Side chains at the interface of a minibinder and a putative pre-16S rRNA nuclease

Our target is a putative pre-16S rRNA nuclease from Eubacteriales, or possibly one domain of it: MRMMAVDYGDVRTGVAFCDVREMLATAYDTVEERYAPKLAEKLAALAKAEKAEQIVVGLPRNMDGSYGYRCDACRRLGDLLSELTGLPVVYQDERLTTVLAYDLLSAGNVHGKKSKKQVDAVSASVILQSYLDSHR

Our starting design is a minibinder of 63 residues: QNYSRREVLLRFSAAMYVARKQGWSPEQLAAEKDKWVRKYAGDPILVELLREMHEMIMDQVAR

The two are predicted to dock like this:
């Protein structure tokens, strides 16, 4: 099943896709959009174009395991995506995804300076790969 | 052999993403993939996965 994952952010949202075998997640791009209904429209169009069959929305958690206020925003985005695409929307609880994304970019990256945009897309791929690992 | 296959693939995916955003040509992306394939040549399963991930990435770019 090909899946799209999103790492929802206030300014930039990271996007990743997996292969139909559910083995490999890759960072796709970021979407700059502050307005959630318009963001959902852009993400729904990507999901359709890439033939995604499920959407994974990351749920940020505090280091103590509690859910922060951004979890409500992520659930609302998930509801909008479900309405627009008709696809199943699932949530992946993640902590330290941004820290891991920076680590991945630093350790394997020989191509230049990383940016916040690169971190967001890589974070989405970490979310998706974590989902795949826990549901196989 | 310091990294698991999964960790190598995550690092490769991140490296390819950065290269794409820096405007690397398809030929440059393929050459970068070949560098990783040579580095991990002792693990044929990982080599196959690296090639498959590169093809997945190139298919996404073409769209």
């Amino acid at each position: 099943m090909r899946m799209m994952a999103v790492d929802y952010g206030d300014v930039r949202t990271g996007v990743a896709f997996c292969d139909v075998r559910e083995m490999l997640a890759t960072a796709y791009d970021t979407v700059e959009e502050r307005y959630a209904p318009k963001l959902a429209e852009k993400l729904a169009a990507l999901a359709k174009a890439e033939k995604a069959e499920q959407i994974v929305v990351g749920l940020p958690r505090n280091m103590d395991g509690s859910y922060g206020y951004r979890c409500d925003a992520c659930r609302r985005l998930g509801d909008l995506l479900s309405e627009l695409t008709g696809l199943p929307v699932v949530y992946q609880d993640e902590r330290l995804t941004t820290v891991l994304a920076y680590d991945l970019l630093s350790a394997g990256n020989v191509h230049g300076k990383k940016s916040k945009k690169q971190v967001d897309a890589v974070s989405a791929s970490v979310i998706l790969q974590s989902y795949l690992d826990s549901h196989r | 052999q310091n990294y698991s296959r999964r960790e190598v693939l995550l690092r490769f995916s991140a490296a390819m993403y950065v290269a794409r955003k820096q405007g690397w040509s398809p030929e440059q992306l393929a050459a970068e993939k070949d560098k990783w394939v040579r580095k991990y040549a002792g693990d044929p399963i990982l080599v196959e996965l690296l090639r498959e991930m590169h093809e997945m990435i190139m298919d996404q770019v073409a769209r």

The site has two neighboring parts. One runs through the target's strands and loop from Phe17 to Thr30 and includes Leu24, Thr26 and Tyr28. The other is helical and includes Leu104, Ser125, Gln129 and Asp133. The binder's first helix reaches across both, while its third helix lies along the strands and loop.

Every structure and every effect on binding we discuss is a computer prediction, not a measurement. Each mutant is built from the best design so far, which we call the working design, and is compared with it.

We begin with L9M and E52M together. The binder's Leu9, in the first helix, only grazes target Leu24, and its Glu52, in the third, forms a salt bridge with target Arg21. Predicted affinity for this variant goes up sharply. Both methionines now rest on Leu24, Met52 also reaches target Met23, and the binder's Leu49 and Met56 close in on Leu24, although some contacts with target Thr26 and His111 disappear. A nonpolar cluster around Leu24 seems worth more than the salt bridge, but we cannot divide the credit. Both mutations enter the working design.

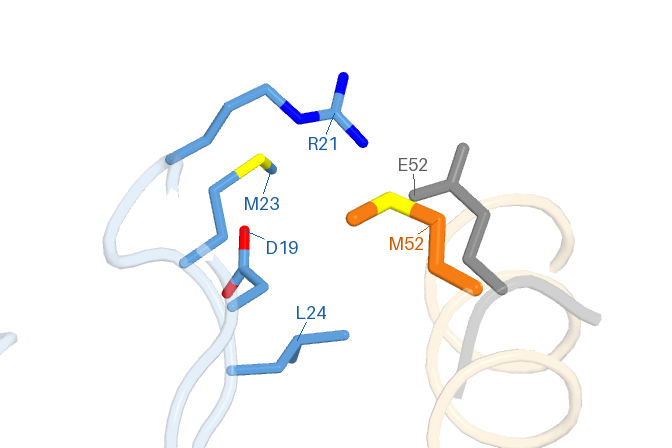
E52M beside target Asp19, Arg21, Met23 and Leu24, with the old side chain gray, the new one orange and the target's residues blue. Each close-up shows one of several predicted models, with close polar atoms joined by dashes; the text goes by what most predictions agree on, which may be fewer bonds.

Next come L10S and K21R. The binder's Leu10 lies against target Leu104 and Gln129, and its Lys21 pairs with target Asp29. These mutations are predicted to weaken binding greatly. Arg21 in the binder keeps the salt bridge, but Ser10 no longer reaches Gln129, and the binder's Arg6 and Arg11 lose their links to target Ser130 and Asp103, respectively. Losing leucine's nonpolar bulk is a plausible cause, though the two changes are not separated here.

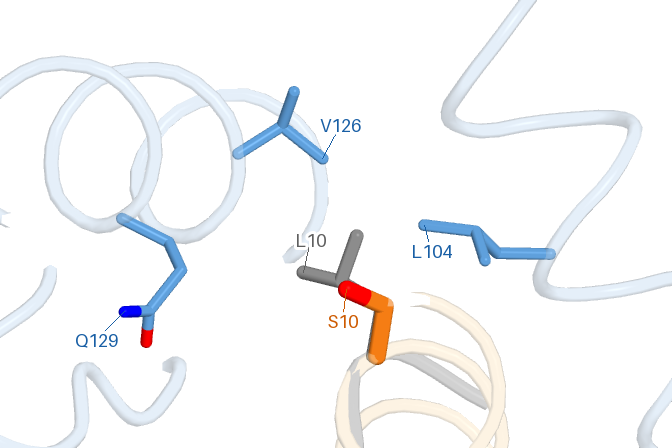
L10S with target Leu104, Val126 and Gln129.

Now take L10V alone, which puts a smaller nonpolar residue in place of that same leucine against target Leu104 and Gln129. Relative to the working design, the modelled association is much weaker. Valine touches Leu104 but misses Gln129, and the binder's Ala14 comes away from Leu104. Being hydrophobic is apparently not enough without leucine's reach, so Leu10 stays.

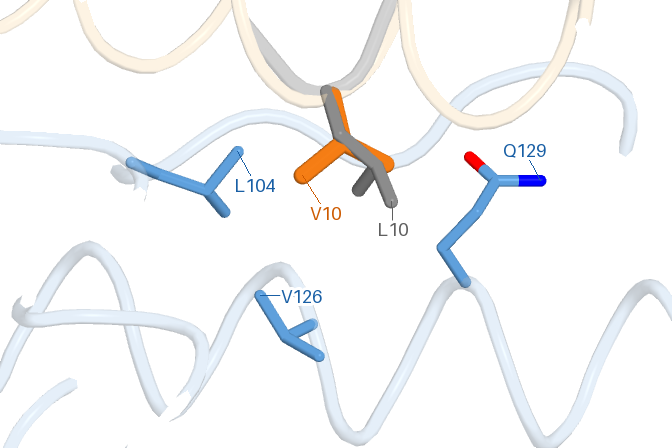
L10V with target Leu104, Val126 and Gln129.

The next mutant combines R20V and M56Y. The binder's Arg20 hydrogen-bonds to the backbone of target Ala27 and Tyr28, while its Met56 nestles among target Cys18, Asp19, Leu24 and Thr26. Predicted affinity falls steeply. The binder cannot be placed reliably, so we have no new contacts to read. Valine cannot replace arginine's hydrogen bonds, and a rigid ring may not fit where methionine does. Either could be responsible, and we keep neither.

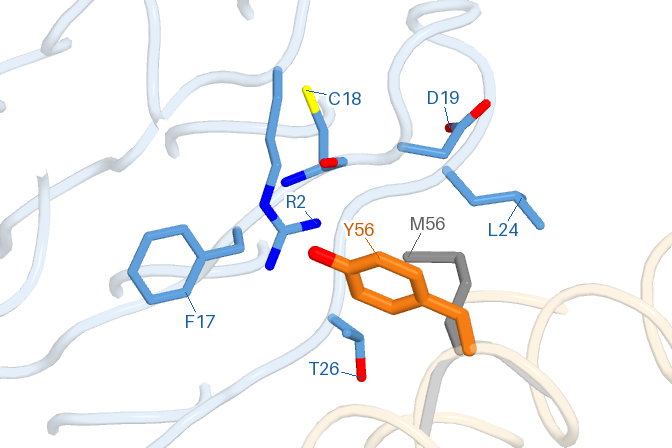
M56Y laid onto the earlier design's pose, with target Arg2, Phe17, Cys18, Asp19, Leu24 and Thr26.

Consider M9Y with V18L, both in the first helix. Met9 sits on target Leu24, and Val18 just brushes target Leu105, Gly108 and Gln118. The pair is predicted to leave binding about as it is. Tyr9 keeps Leu24 and adds target Gln129, while Leu18 settles against Leu105 and Gln118. There seems to be room for larger side chains, but the added contacts bring no clear gain, and the working design is unchanged.

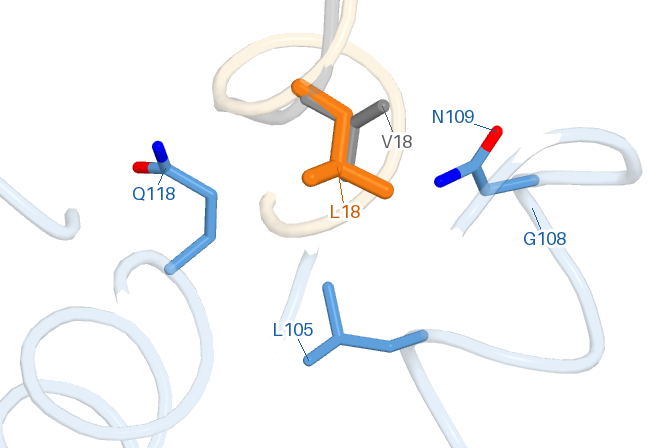
V18L with target Leu105, Gly108, Asn109 and Gln118.

In the third helix, L49I replaces a leucine that touches target Leu24 with its isomer. Compared with the working design, the computed association weakens severely. No dependable bound arrangement emerges. Isoleucine branches right next to the backbone, which may disturb the helix or its packing, though we have no contacts to confirm that. Leu49 remains.

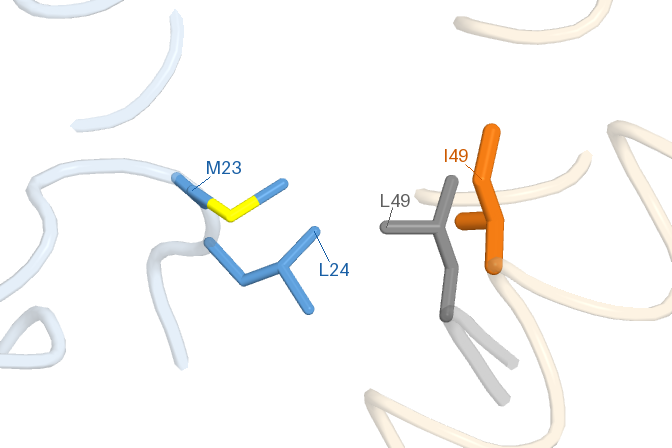
L49I with target Met23 and Leu24.

Farther along that helix, Q60L changes a glutamine that leans on target Tyr28. Predicted affinity for the Q60L variant goes up. Leucine keeps Tyr28 and also meets target Phe17 and Glu50, and the binder's Met53 and Ile57 regain contact with target Thr26. A nonpolar side chain probably suits this aromatic patch and helps seat the helix. We carry Q60L forward.

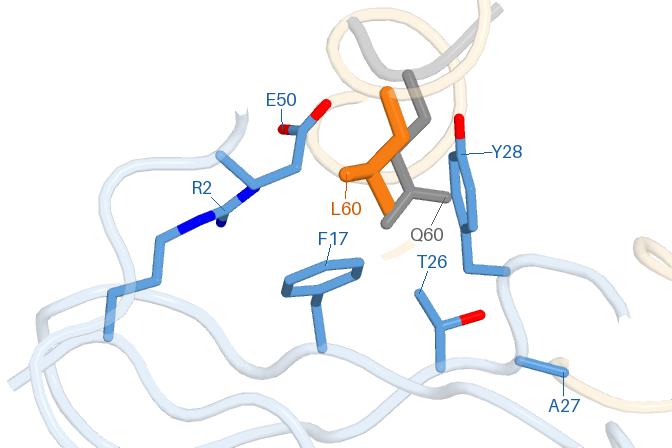
Q60L with target Arg2, Phe17, Thr26, Ala27, Tyr28 and Glu50.

With M9R, we return to the first-helix methionine resting on target Leu24. This mutation is predicted to weaken binding substantially. Arginine still touches Leu24, while the binder's Met53 loses target Thr26. Those modest shifts hardly explain the outcome. Since the uncharged leucine, methionine and tyrosine have all been accommodated here, the likely cost is putting a charge into the nonpolar cluster. We keep Met9.

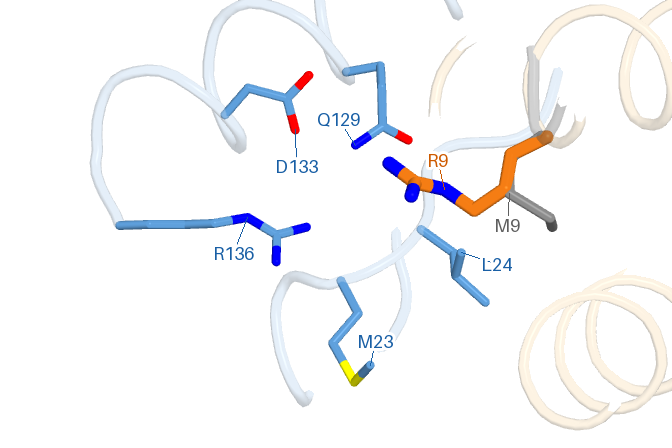
M9R with target Met23, Leu24, Gln129, Asp133 and Arg136.

Now look at S13A, in the middle of the first helix, where serine hydrogen-bonds to target Thr26. Relative to the working design, the predicted association is far weaker. Alanine makes only glancing contact with target Ala25 and Thr26, the binder shifts, and its Tyr17 and Met53 slip off target Tyr28 and Thr26, respectively. This suggests that a hydrogen bond here holds the binder in register, and we set the mutant aside.

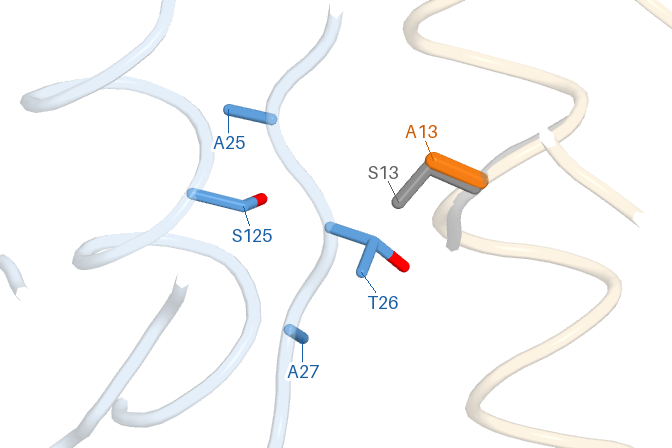
S13A with target Ala25, Thr26, Ala27 and Ser125.

M53P changes a third-helix methionine that lies across target Leu24 and Thr26. Predicted affinity drops a long way, and the binder's position becomes uncertain. Proline lacks the backbone amide hydrogen that a helix relies on, so it probably distorts this helix as well as removing methionine's packing. Met53 stays.

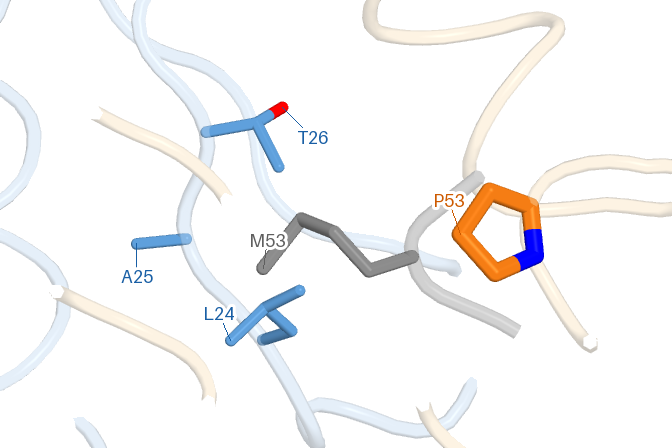
M53P with target Leu24, Ala25 and Thr26.

S13N puts an amide in place of the serine hydroxyl that bonds to target Thr26. This mutation is predicted to strengthen binding. Asparagine keeps that hydrogen bond, packs against Thr26, and also bonds to target Ser125 and the backbone of target Ala27. The binder's Ala14 and Tyr17 give up some packing, but tying the target's strand and helix to one side chain seems to outweigh that. S13N joins the working design.

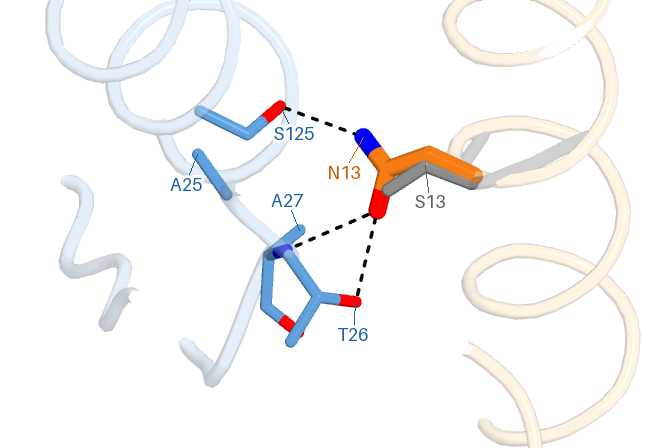
S13N with target Ala25, Thr26, Ala27 and Ser125.

Our next mutant pairs L49I with L60S. In the working design, Leu49 contacts target Leu24 and Leu60 contacts target Tyr28. Against that design, the modelled association is much weaker, with no trustworthy placement of the binder. L49I has already done this alone, so it may be sufficient here. Serine would offer Tyr28 little packing, but we cannot isolate its cost. Both leucines stay.

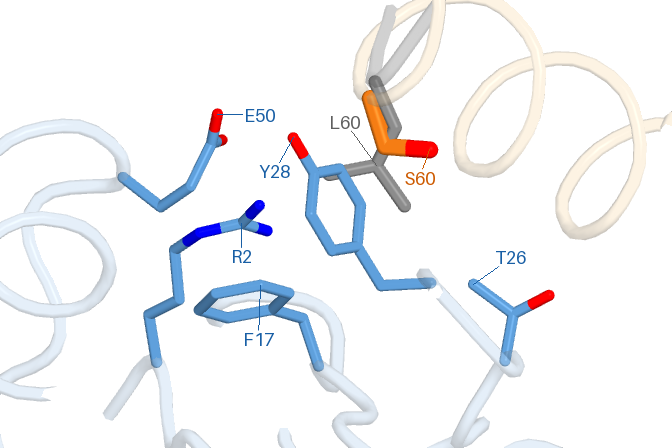
L60S laid onto the earlier design's pose, with target Arg2, Phe17, Thr26, Tyr28 and Glu50.

L49E gives the position beside target Leu24 an acidic side chain. Predicted affinity for this variant stays about the same. Glutamate still lies against Leu24, presumably through its methylene groups, with its charge toward solvent. Like leucine, and unlike isoleucine, it is unbranched next to the backbone, so shape may matter more here than hydrophobicity. Without a clear gain, we keep Leu49.

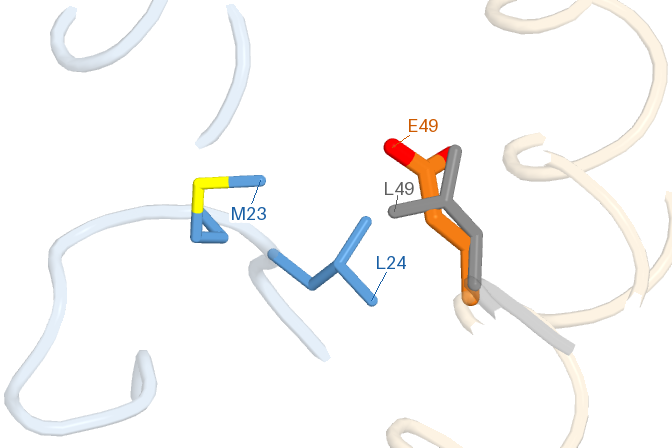
L49E with target Met23 and Leu24.

At the binder's C terminus, R63Q replaces an arginine that forms a salt bridge with target Glu50 but also sits near the positive charge of target Arg2. The mutation is expected to leave binding essentially as it is. Glutamine hydrogen-bonds to Glu50, and removing an attraction along with a repulsion may roughly cancel out. The working design retains Arg63.

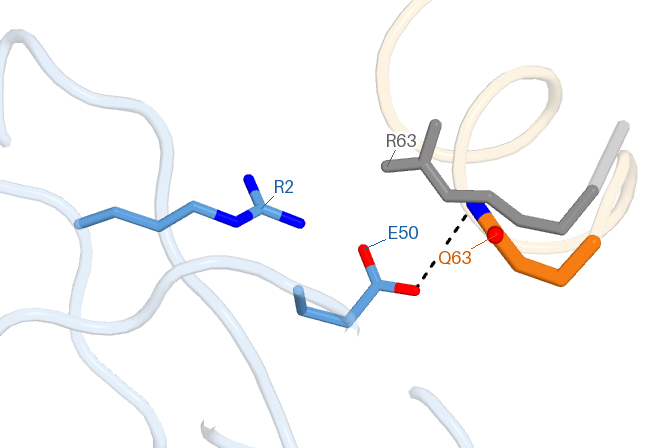
R63Q with target Arg2 and Glu50.

Now we have R6E with N13S. The binder's Arg6 hydrogen-bonds to target Ser130 and pairs with target Asp133, while its Asn13 links target Thr26, Ala27 and Ser125. Relative to the working design, the computed association weakens greatly. Glu6 finds no lasting partner, and Ser13 bonds only to Thr26. We already know that serine is the less favored of the two residues at 13, and an acid near Asp133 probably adds to the loss. Neither mutation is kept.

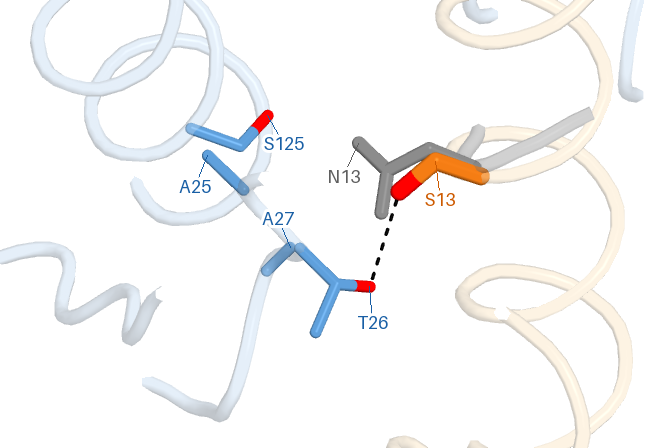
N13S with target Ala25, Thr26, Ala27 and Ser125.

M56Q puts a polar side chain of similar length where methionine touches target Cys18, Asp19, Leu24 and Thr26. Predicted affinity is about unchanged. Glutamine contacts only Asp19, and the binder's Asn13 loses its hydrogen bond to Thr26, so the contacts do not explain this tolerance. Perhaps a flexible, unbranched side chain is enough. We stay with Met56.

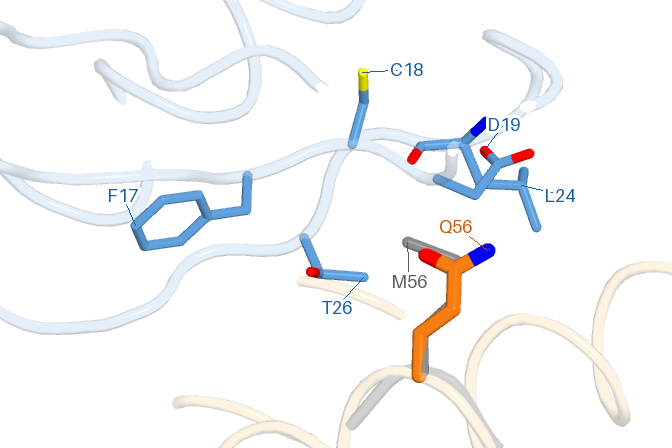
M56Q with target Phe17, Cys18, Asp19, Leu24 and Thr26.

R6L with N13F makes two polar positions nonpolar. Again, Arg6 engages target Ser130 and Asp133, and Asn13 bonds to target Thr26, Ala27 and Ser125. Together these mutations are predicted to weaken binding drastically, leaving no reliable picture of the complex. Neither new side chain can make those polar interactions, and phenylalanine may be too large for the space, though we cannot apportion the loss. Both are discarded.

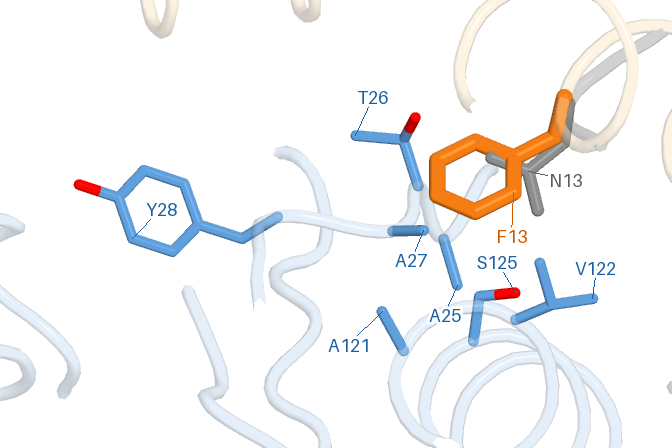
N13F laid onto the earlier design's pose, with target Ala25, Thr26, Ala27, Tyr28, Ala121, Val122 and Ser125.

The best design overall therefore carries L9M, S13N, E52M and Q60L. Its interface is modelled with confidence, and its predicted binding is far better than that of the starting design. Here is its sequence: QNYSRREVMLRFNAAMYVARKQGWSPEQLAAEKDKWVRKYAGDPILVELLRMMHEMIMDLVAR

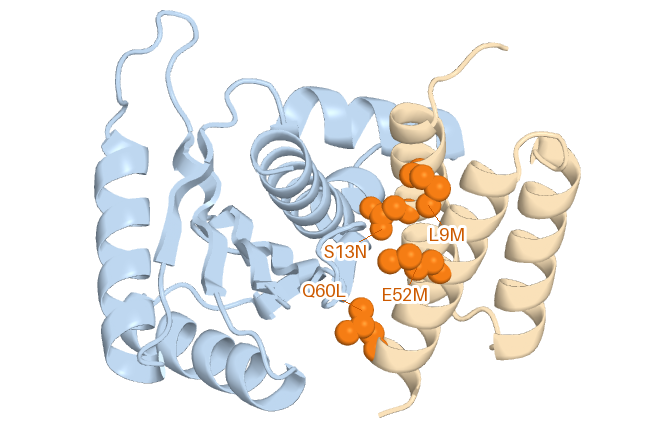
The whole final complex, with the target pale blue, the binder pale orange and the side chains that differ from the start as orange spheres.

So what does this target want from a binder? The predictions favor a nonpolar cluster around target Leu24, supplied by the binder's Met9, Leu49, Met52, Met53 and Met56. They favor leucine at binder position 10, long enough to span target Leu104 and Gln129, and leucine at 60 against target Tyr28. At position 13 they favor a compact polar side chain, best of all asparagine, bonding to target Thr26, Ala27 and Ser125. Around these, the favored design keeps Arg6 on target Asp133, Arg20 on the strand backbone and Lys21 on target Asp29, although none of those three is tested alone.

The predictions tolerate glutamate at binder position 49, glutamine at 56 or 63, and tyrosine at 9 together with leucine at 18. They disfavor a shorter side chain at 10, arginine at 9, the loss of hydrogen bonding at 13, isoleucine at 49 and proline at 53.